# Fitting a minibinder to a helical patch of a DUF7344 protein

The surface this binder covers is a mostly helical patch of a DUF7344 domain-containing protein from Halalkalicoccus. Leucines line it, with charged side chains around them. The binder has 74 residues and meets the patch mainly through its second and third helices.

Target sequence: MGTKTGSSTPAATEEAPSDLDIALRTLAKPQRRFVLERMCEHGGPIDATDLAAAIAAADSDGAAIEDSDRVLRSLRHIHLPKLTDAGLIEYDRVNETATPTEMGTQVLTSLAESLR

Starting binder: SPERERLIREFRRKFREFREAIERGDRDRAESAKYEALAIFYQFARRFKGNIPQEKIIELFSRPPEELEAFMEQ

Modelled complex:
């Protein structure tokens, strides 16, 4: 008499995974690429405020704090949500920190190597 | 298949856009065209190249566009 386990096929509903197509089309937009690139250069979780300051410094000679505040509003309301929805970053809204996902890093790294 | 040929034509169009942007020094347009071409390449590979794992497709992104086109035409 044989013994059979009762679990040969999982019944769990498949989660909708991030689609690489959506990620690539999101990165086709220069603003989203620029934000993700700054995150990857940081090398770890980054506060949205610090990310905004880094972006503002790259766009200007760093003369005006107002540029950083404007960037932060765009990050909070537009770019970080879009990048999160595309599966390119993880964003902790409570601590306001962002980190690239493995896919986000891989896509940027692979593409950078092919731009010769 | 009409869809197969359509995706190849679209990839070629974006590859031409990429080359033209490089020649004129328009880095933002070149990068955008390349991501758009890679989205088409991914759709093609998913549809017509069997069950290639996503991470293997991503590894191909580092190849020159000419090699990606050749892969599609095989």
């Amino acid at each position: 008499m044989g013994t059979k386990t009762g679990s040969s096929t999982p019944a769990a509903t498949e989660e909708a995974p991030s689609d690489l197509d959506i990620a690539l089309r999101t990165l086709a937009k220069p603003q989203r690429r620029f934000v993700l690139e700054r995150m990857c250069e940081h090398g770890g979780p980054i506060d949205a405020t610090d990310l905004a300051a880094a972006i503002a410094a790259a766009d200007s000679d760093g003369a005006a704090i107002e540029d950083s505040d404007r960037v932060l509003r765009s990050l909070r309301h537009i770019h970080l949500p879009k990048l999160t929805d595309a599966g390119l970053i993880e964003y902790d809204r409570v601590n306001e920190t962002a980190t690239p996902t493995e896919m986000g890093t891989q896509v940027l790294t692979s593409l950078a190597e092919s731009l010769r | 298949s009409p869809e197969r040929e359509r995706l190849i034509r679209e990839f070629r169009r974006k590859f031409r856009e990429f080359r033209e942007a490089i020649e004129r020094g328009d880095r933002d347009r070149a990068e955008s065209a390349k991501y758009e071409a890679l989205a088409i390449f991914y759709q093609f590979a998913r549809r017509f190249k069997g069950n290639i794992p996503q991470e293997k497709i991503i590894e191909l992104f580092s190849r020159p566009p000419e090699e990606l086109e050749a892969f599609m035409e095989q």

All structures and binding changes here are computed, not measured in a laboratory.

On the target, L20, L24, L27 and A28 form one side of the patch and L111 and L115 the other, with D21, R25 and R33 nearby. Each variant is compared with the baseline, the best design up to that point.

## Hydrophobic contacts on helices 2 and 3

The binder's I58 rests against the target's L20 and Q106. What does I58->L, a change of shape alone, do?

Result: The swap is predicted to be severely damaging. Leucine keeps L20 but loses Q106, suggesting that the fit depends on where the side chain branches.

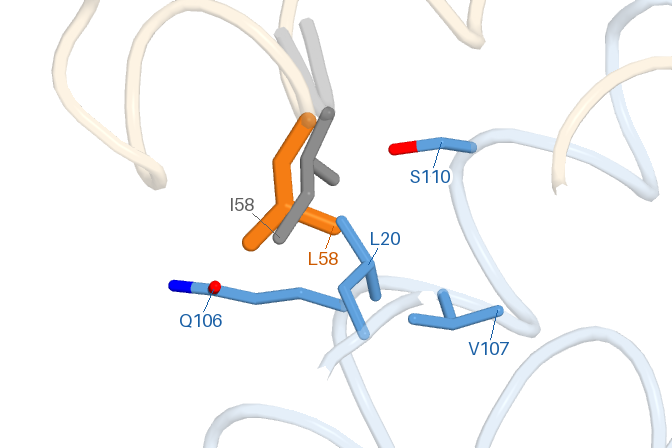
I58->L beside target L20 and Q106, with the old side chain gray, the new one orange and target residues blue. In every panel, a dashed line is a polar contact in that particular model; a bond that most other predictions lack is treated as absent in the text.

The binder's Y35 lies among the target's L24, L27, A28, R33 and L111. How does Y35->I compare?

Result: This variant is predicted to bind worse. Isoleucine reaches the same residues, but binder K34 loses target L111 and binder L38 loses target L24. The broad ring probably helps seat this stretch of helix.

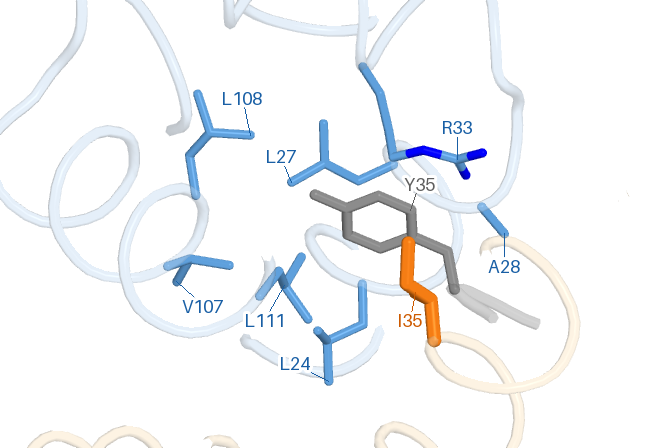
Y35->I among target L24, L27, A28, R33 and L111.

The binder's K34 leans on target L111 and hydrogen-bonds to S114. What follows from K34->L?

Result: The swap is predicted to be advantageous and enters the baseline. Leucine gives up the hydrogen bond but touches both L111 and L115, while binder L38 and F61 also reach L111. A nonpolar side chain likely suits these leucines better than a charged one.

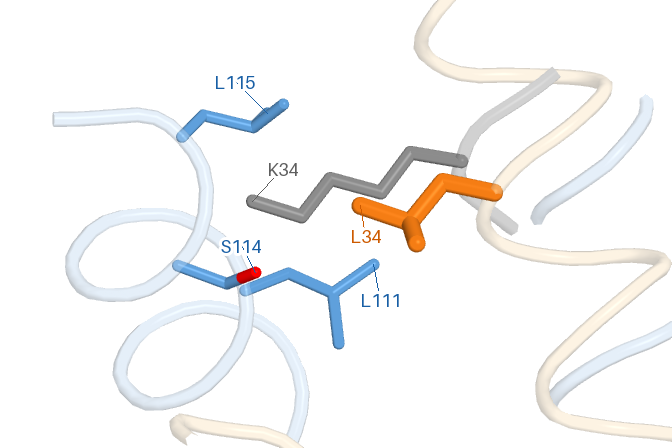
K34->L near target L111, S114 and L115.

The binder's L38 now bridges target L24 and L111. What about a ring here, with L38->F?

Result: Predicted binding is essentially unchanged, so leucine stays. Phenylalanine meets the same residues, and its extra bulk appears to fit without adding anything.

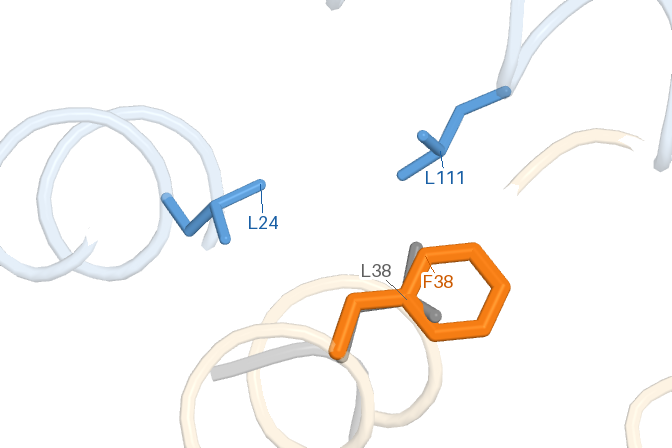
L38->F with target L24 and L111.

## Helix 2 and the surface around target A28 and R33

The binder's E36 sits against target A28. What happens with E36->G?

Result: The variant is predicted to bind much worse. Glycine only grazes A28. It also tends to destabilize helices, so the cost may lie in both lost contact and a looser helix 2.

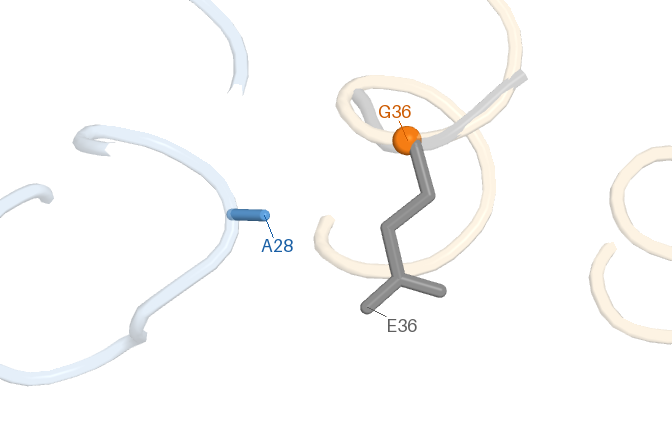
E36->G next to target A28.

The binder's R27 just brushes target L115, while its E31 touches L115, forms a salt bridge with R33 and lies near the like-charged E37. How does R27->I + E31->W fare?

Result: Together the swaps are predicted to be highly damaging. I27 makes no lasting contact, and W31 lies against target R33, L111 and L115, while binder F61 loses L111. Tryptophan may crowd the site, but the two effects cannot be separated.

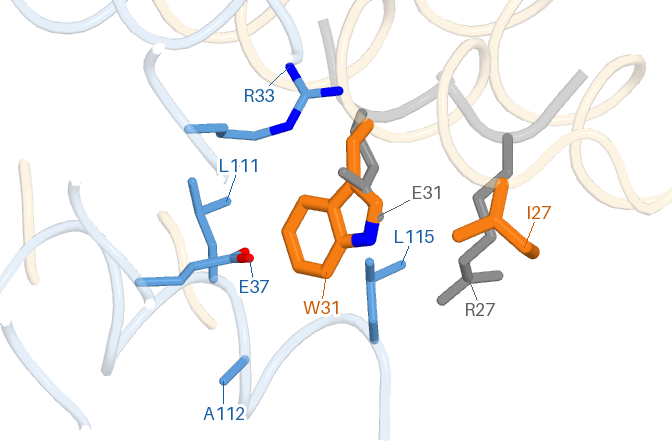
E31->W, from R27->I + E31->W, near target R33, E37, L111 and L115.

The binder's small A39 faces target L24 and R25. What does A39->K bring?

Result: Predicted binding falls sharply, and the binder's placement becomes too uncertain to read contacts from. A long, positive side chain plausibly lacks room here and may be repelled by R25.

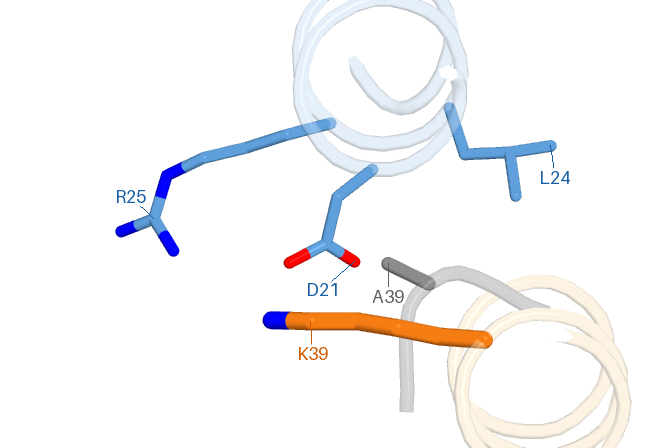
A39->K with target D21, L24 and R25.

The binder's F15, in helix 1, has no stable contact with the target, and its E31 still sits by target R33, E37 and L115. What comes of F15->L + E31->I?

Result: The pair is predicted to bind better, and both swaps join the baseline. L15 stays off the target, I31 touches R33 and L115, and binder Y35 gains a hydrogen bond to the backbone of target V107. Removing the charge near E37 may outweigh the lost salt bridge, though L15 could contribute through the binder's fold.

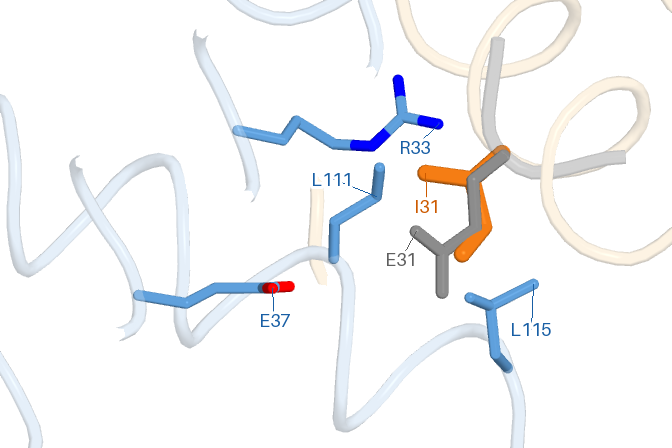
E31->I, from F15->L + E31->I, near target R33, E37, L111 and L115.

## Around the rim and across the leucines

The binder's K56, in helix 3, does not consistently reach the target. What is the effect of K56->R?

Result: The swap is predicted to be tolerated but is not kept. Arginine also stays clear of the target, so one positive residue seems as good as the other.

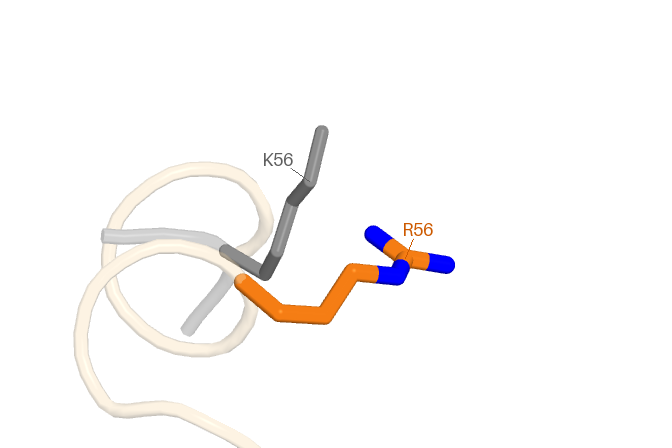
K56->R, with no target residue close enough to be drawn.

In the current baseline, the binder's L38 touches only target L24. How does the shorter side chain of L38->V do?

Result: It is predicted to bind worse. Valine touches both L24 and L111, and binder Q43 shifts its hydrogen bond from target D21 to R25. The contacts offer no clear explanation, although valine's poor helix-forming tendency may matter.

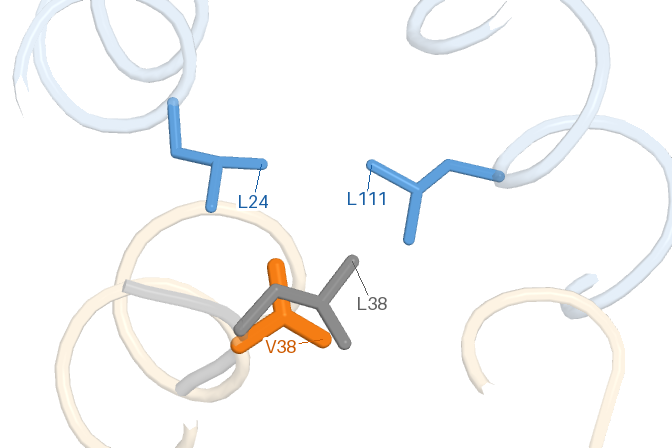
L38->V with target L24 and L111.

The binder's S32 nestles against target A28 and hydrogen-bonds to its backbone and to R33. What does S32->E change?

Result: A large loss of binding is predicted. Glutamate trades those contacts for a salt bridge with target K29, and binder D28 and Y35 lose their hydrogen bonds to the target. Serine's small size probably permits a close approach that glutamate prevents.

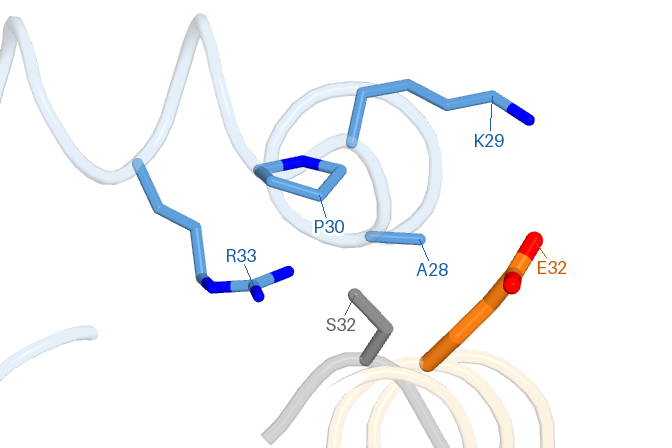
S32->E near target A28, K29, P30 and R33.

Back at the binder's L38, beside target L24, what about the polar ring of L38->H?

Result: The swap is predicted to be advantageous and becomes part of the baseline. Histidine touches L24 and L111, and helix 3 engages further: binder I58 makes a backbone hydrogen bond with target S110, S62 meets S110, and F61 meets L111. Phenylalanine and valine reach the same leucines without benefit, so those leucine contacts alone do not explain the gain.

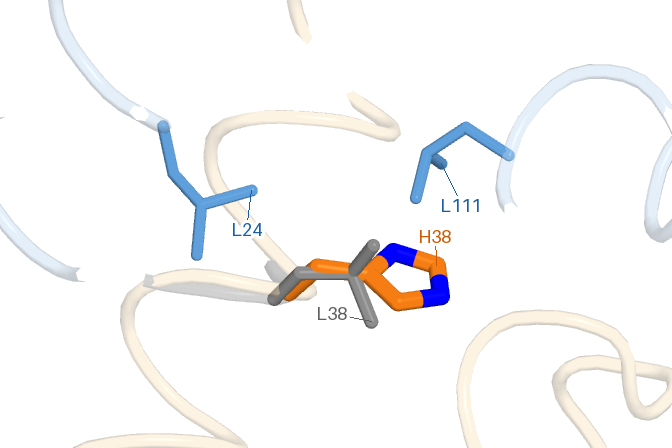
L38->H with target L24 and L111.

## Helix 3 and its partners on helix 2

The binder's S62 now lies against target S110 and E113. What happens when S62->A removes its hydroxyl?

Result: The variant is predicted to bind about equally well, and serine stays. Alanine keeps both contacts, suggesting that the hydroxyl contributes little.

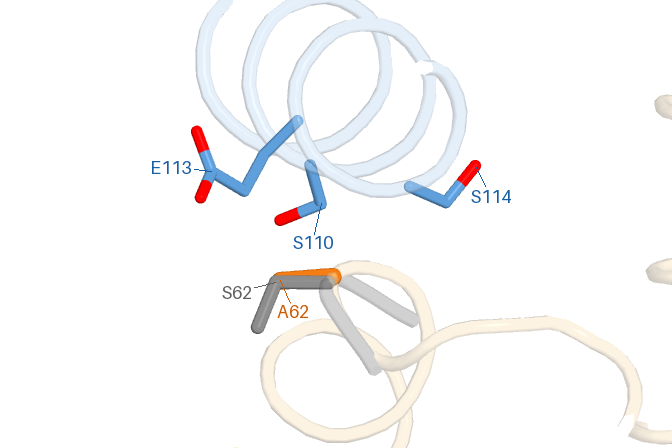
S62->A near target S110, E113 and S114.

The binder's R46 has no persistent target contact in this baseline, while its F61 spans target L20, L24 and L111. How does R46->K + F61->L compare?

Result: The pair is predicted to be tolerated, leaving the baseline as it is. K46 stays off the target and L61 keeps only L24. Binder D28 gains a salt bridge with target R33 and binder I31 reaches L111, which may compensate.

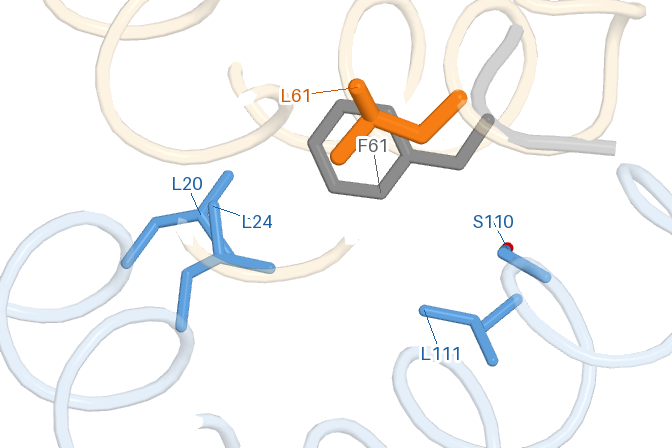
F61->L, from R46->K + F61->L, near target L20, L24 and L111.

The binder's I31 now rests on target R33 alone. What does a positive charge do here, in I31->K?

Result: The swap is predicted to be damaging. Lysine forms a salt bridge with target E37 and touches R33, L111 and L115, but binder I58 loses its hydrogen bond to S110 and F61 loses L111. Since glutamate also belongs to a design with weaker predicted binding, this position may prefer a moderately sized, uncharged residue.

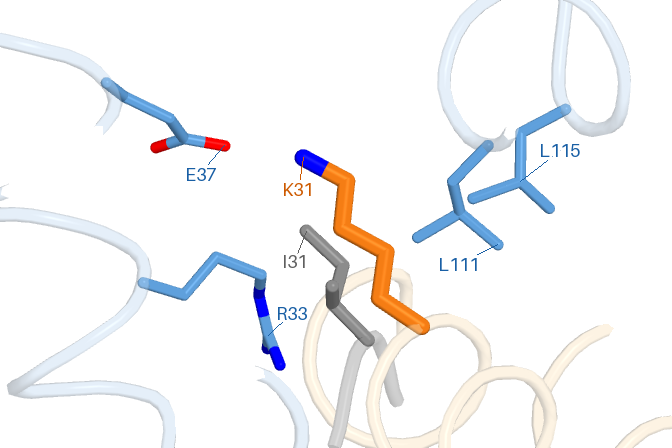
I31->K near target R33, E37, L111 and L115.

The binder's Q43 hydrogen-bonds to target D21, and its F61 covers L20, L24 and L111. Where does Q43->R + F61->A lead?

Result: Predicted binding hardly moves, and neither swap is kept. R43 forms a salt bridge with D21 but approaches the target's positive R25. A61 only skims the surface, while binder I57 reaches L20. The ring at 61 seems dispensable here, though the new contacts could mask a cost.

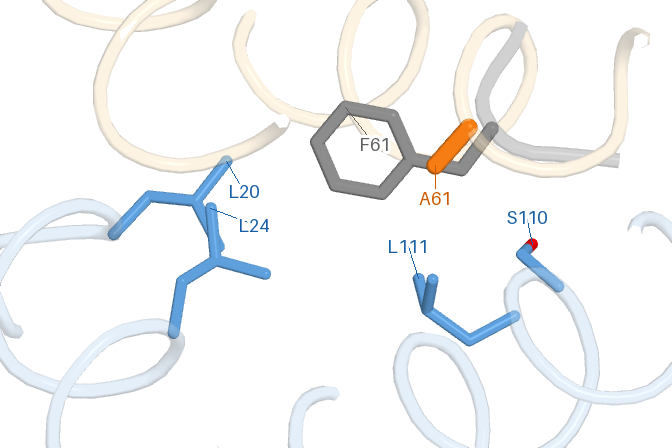
F61->A, from Q43->R + F61->A, near target L20, L24 and L111.

The binder's Y35 still contacts target L24, L27, A28, R33 and L111, and its F61 contacts L20, L24 and L111. What about Y35->F + F61->I?

Result: This combination is predicted to bind worse. F35 keeps tyrosine's partners and adds V107, I61 makes only glancing contact, and binder H38 loses L111. Other variants tolerate changes at 61, which casts suspicion on the missing tyrosine hydroxyl without isolating it.

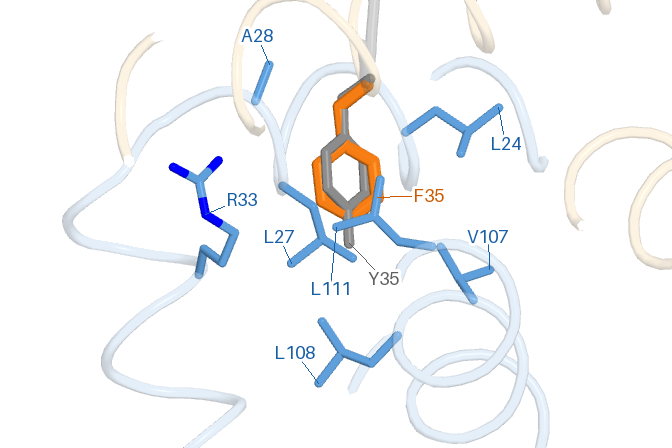
Y35->F, from Y35->F + F61->I, among target L24, L27, A28, R33, V107 and L111.

The binder's I58 touches target L20, Q106 and V107 and makes a backbone hydrogen bond with S110, while its Q43 bonds to D21. How does Q43->M + I58->G fare?

Result: The pair is predicted to be very damaging. M43 scarcely meets D21 and R25, G58 loses steady contact, and binder Q54 and S62 slip off target L20 and S110. The earlier leucine variant makes position 58 a likely cause, but the lost bond to D21 may also count.

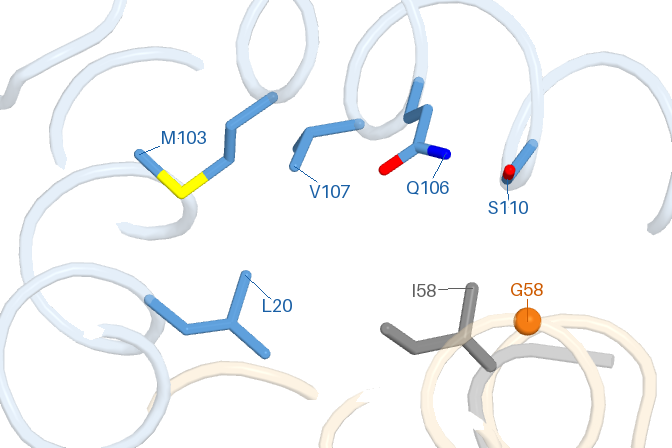
I58->G, from Q43->M + I58->G, near target L20, Q106, V107 and S110.

## What this target wants

The best design carries F15->L + E31->I + K34->L + L38->H. It is predicted to bind far better than the starting binder, and its interface is modelled with confidence.

Final binder: SPERERLIREFRRKLREFREAIERGDRDRAISALYEAHAIFYQFARRFKGNIPQEKIIELFSRPPEELEAFMEQ

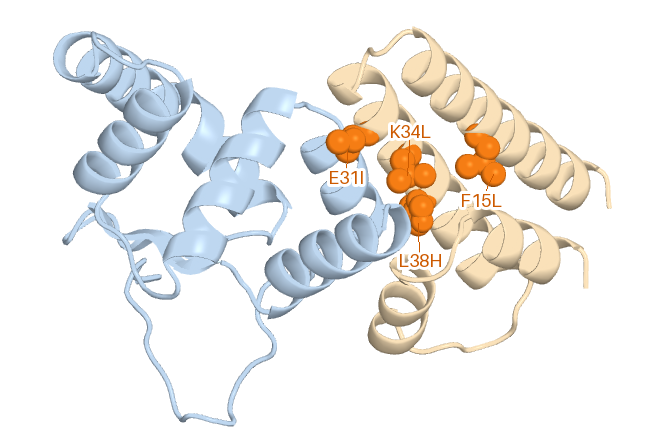
The final complex, with the target pale blue, the binder pale orange and side chains that differ from the start shown as orange spheres.

The predictions favor a helix 2 that covers the target's leucines, with tyrosine at binder position 35, leucine at 34 against target L111 and L115, and histidine at 38 across L24 and L111. They favor isoleucine at 31 beside target R33, although its gain comes paired with L15. On helix 3, they favor isoleucine at 58 against target L20, Q106 and V107.

Where helix 2 passes close to target L24 and A28, the predictions favor the binder's small S32 and A39, and they prefer E36 to glycine. Binder positions 56 and 62 accept conservative swaps, and 61 accepts smaller residues in some combinations.

The changes to avoid, by these predictions, are long charged residues at 32 or 39, lysine at 31, valine at 38, and replacing Y35 or I58. A new salt bridge at the rim is not enough to improve predicted binding in any of these variants.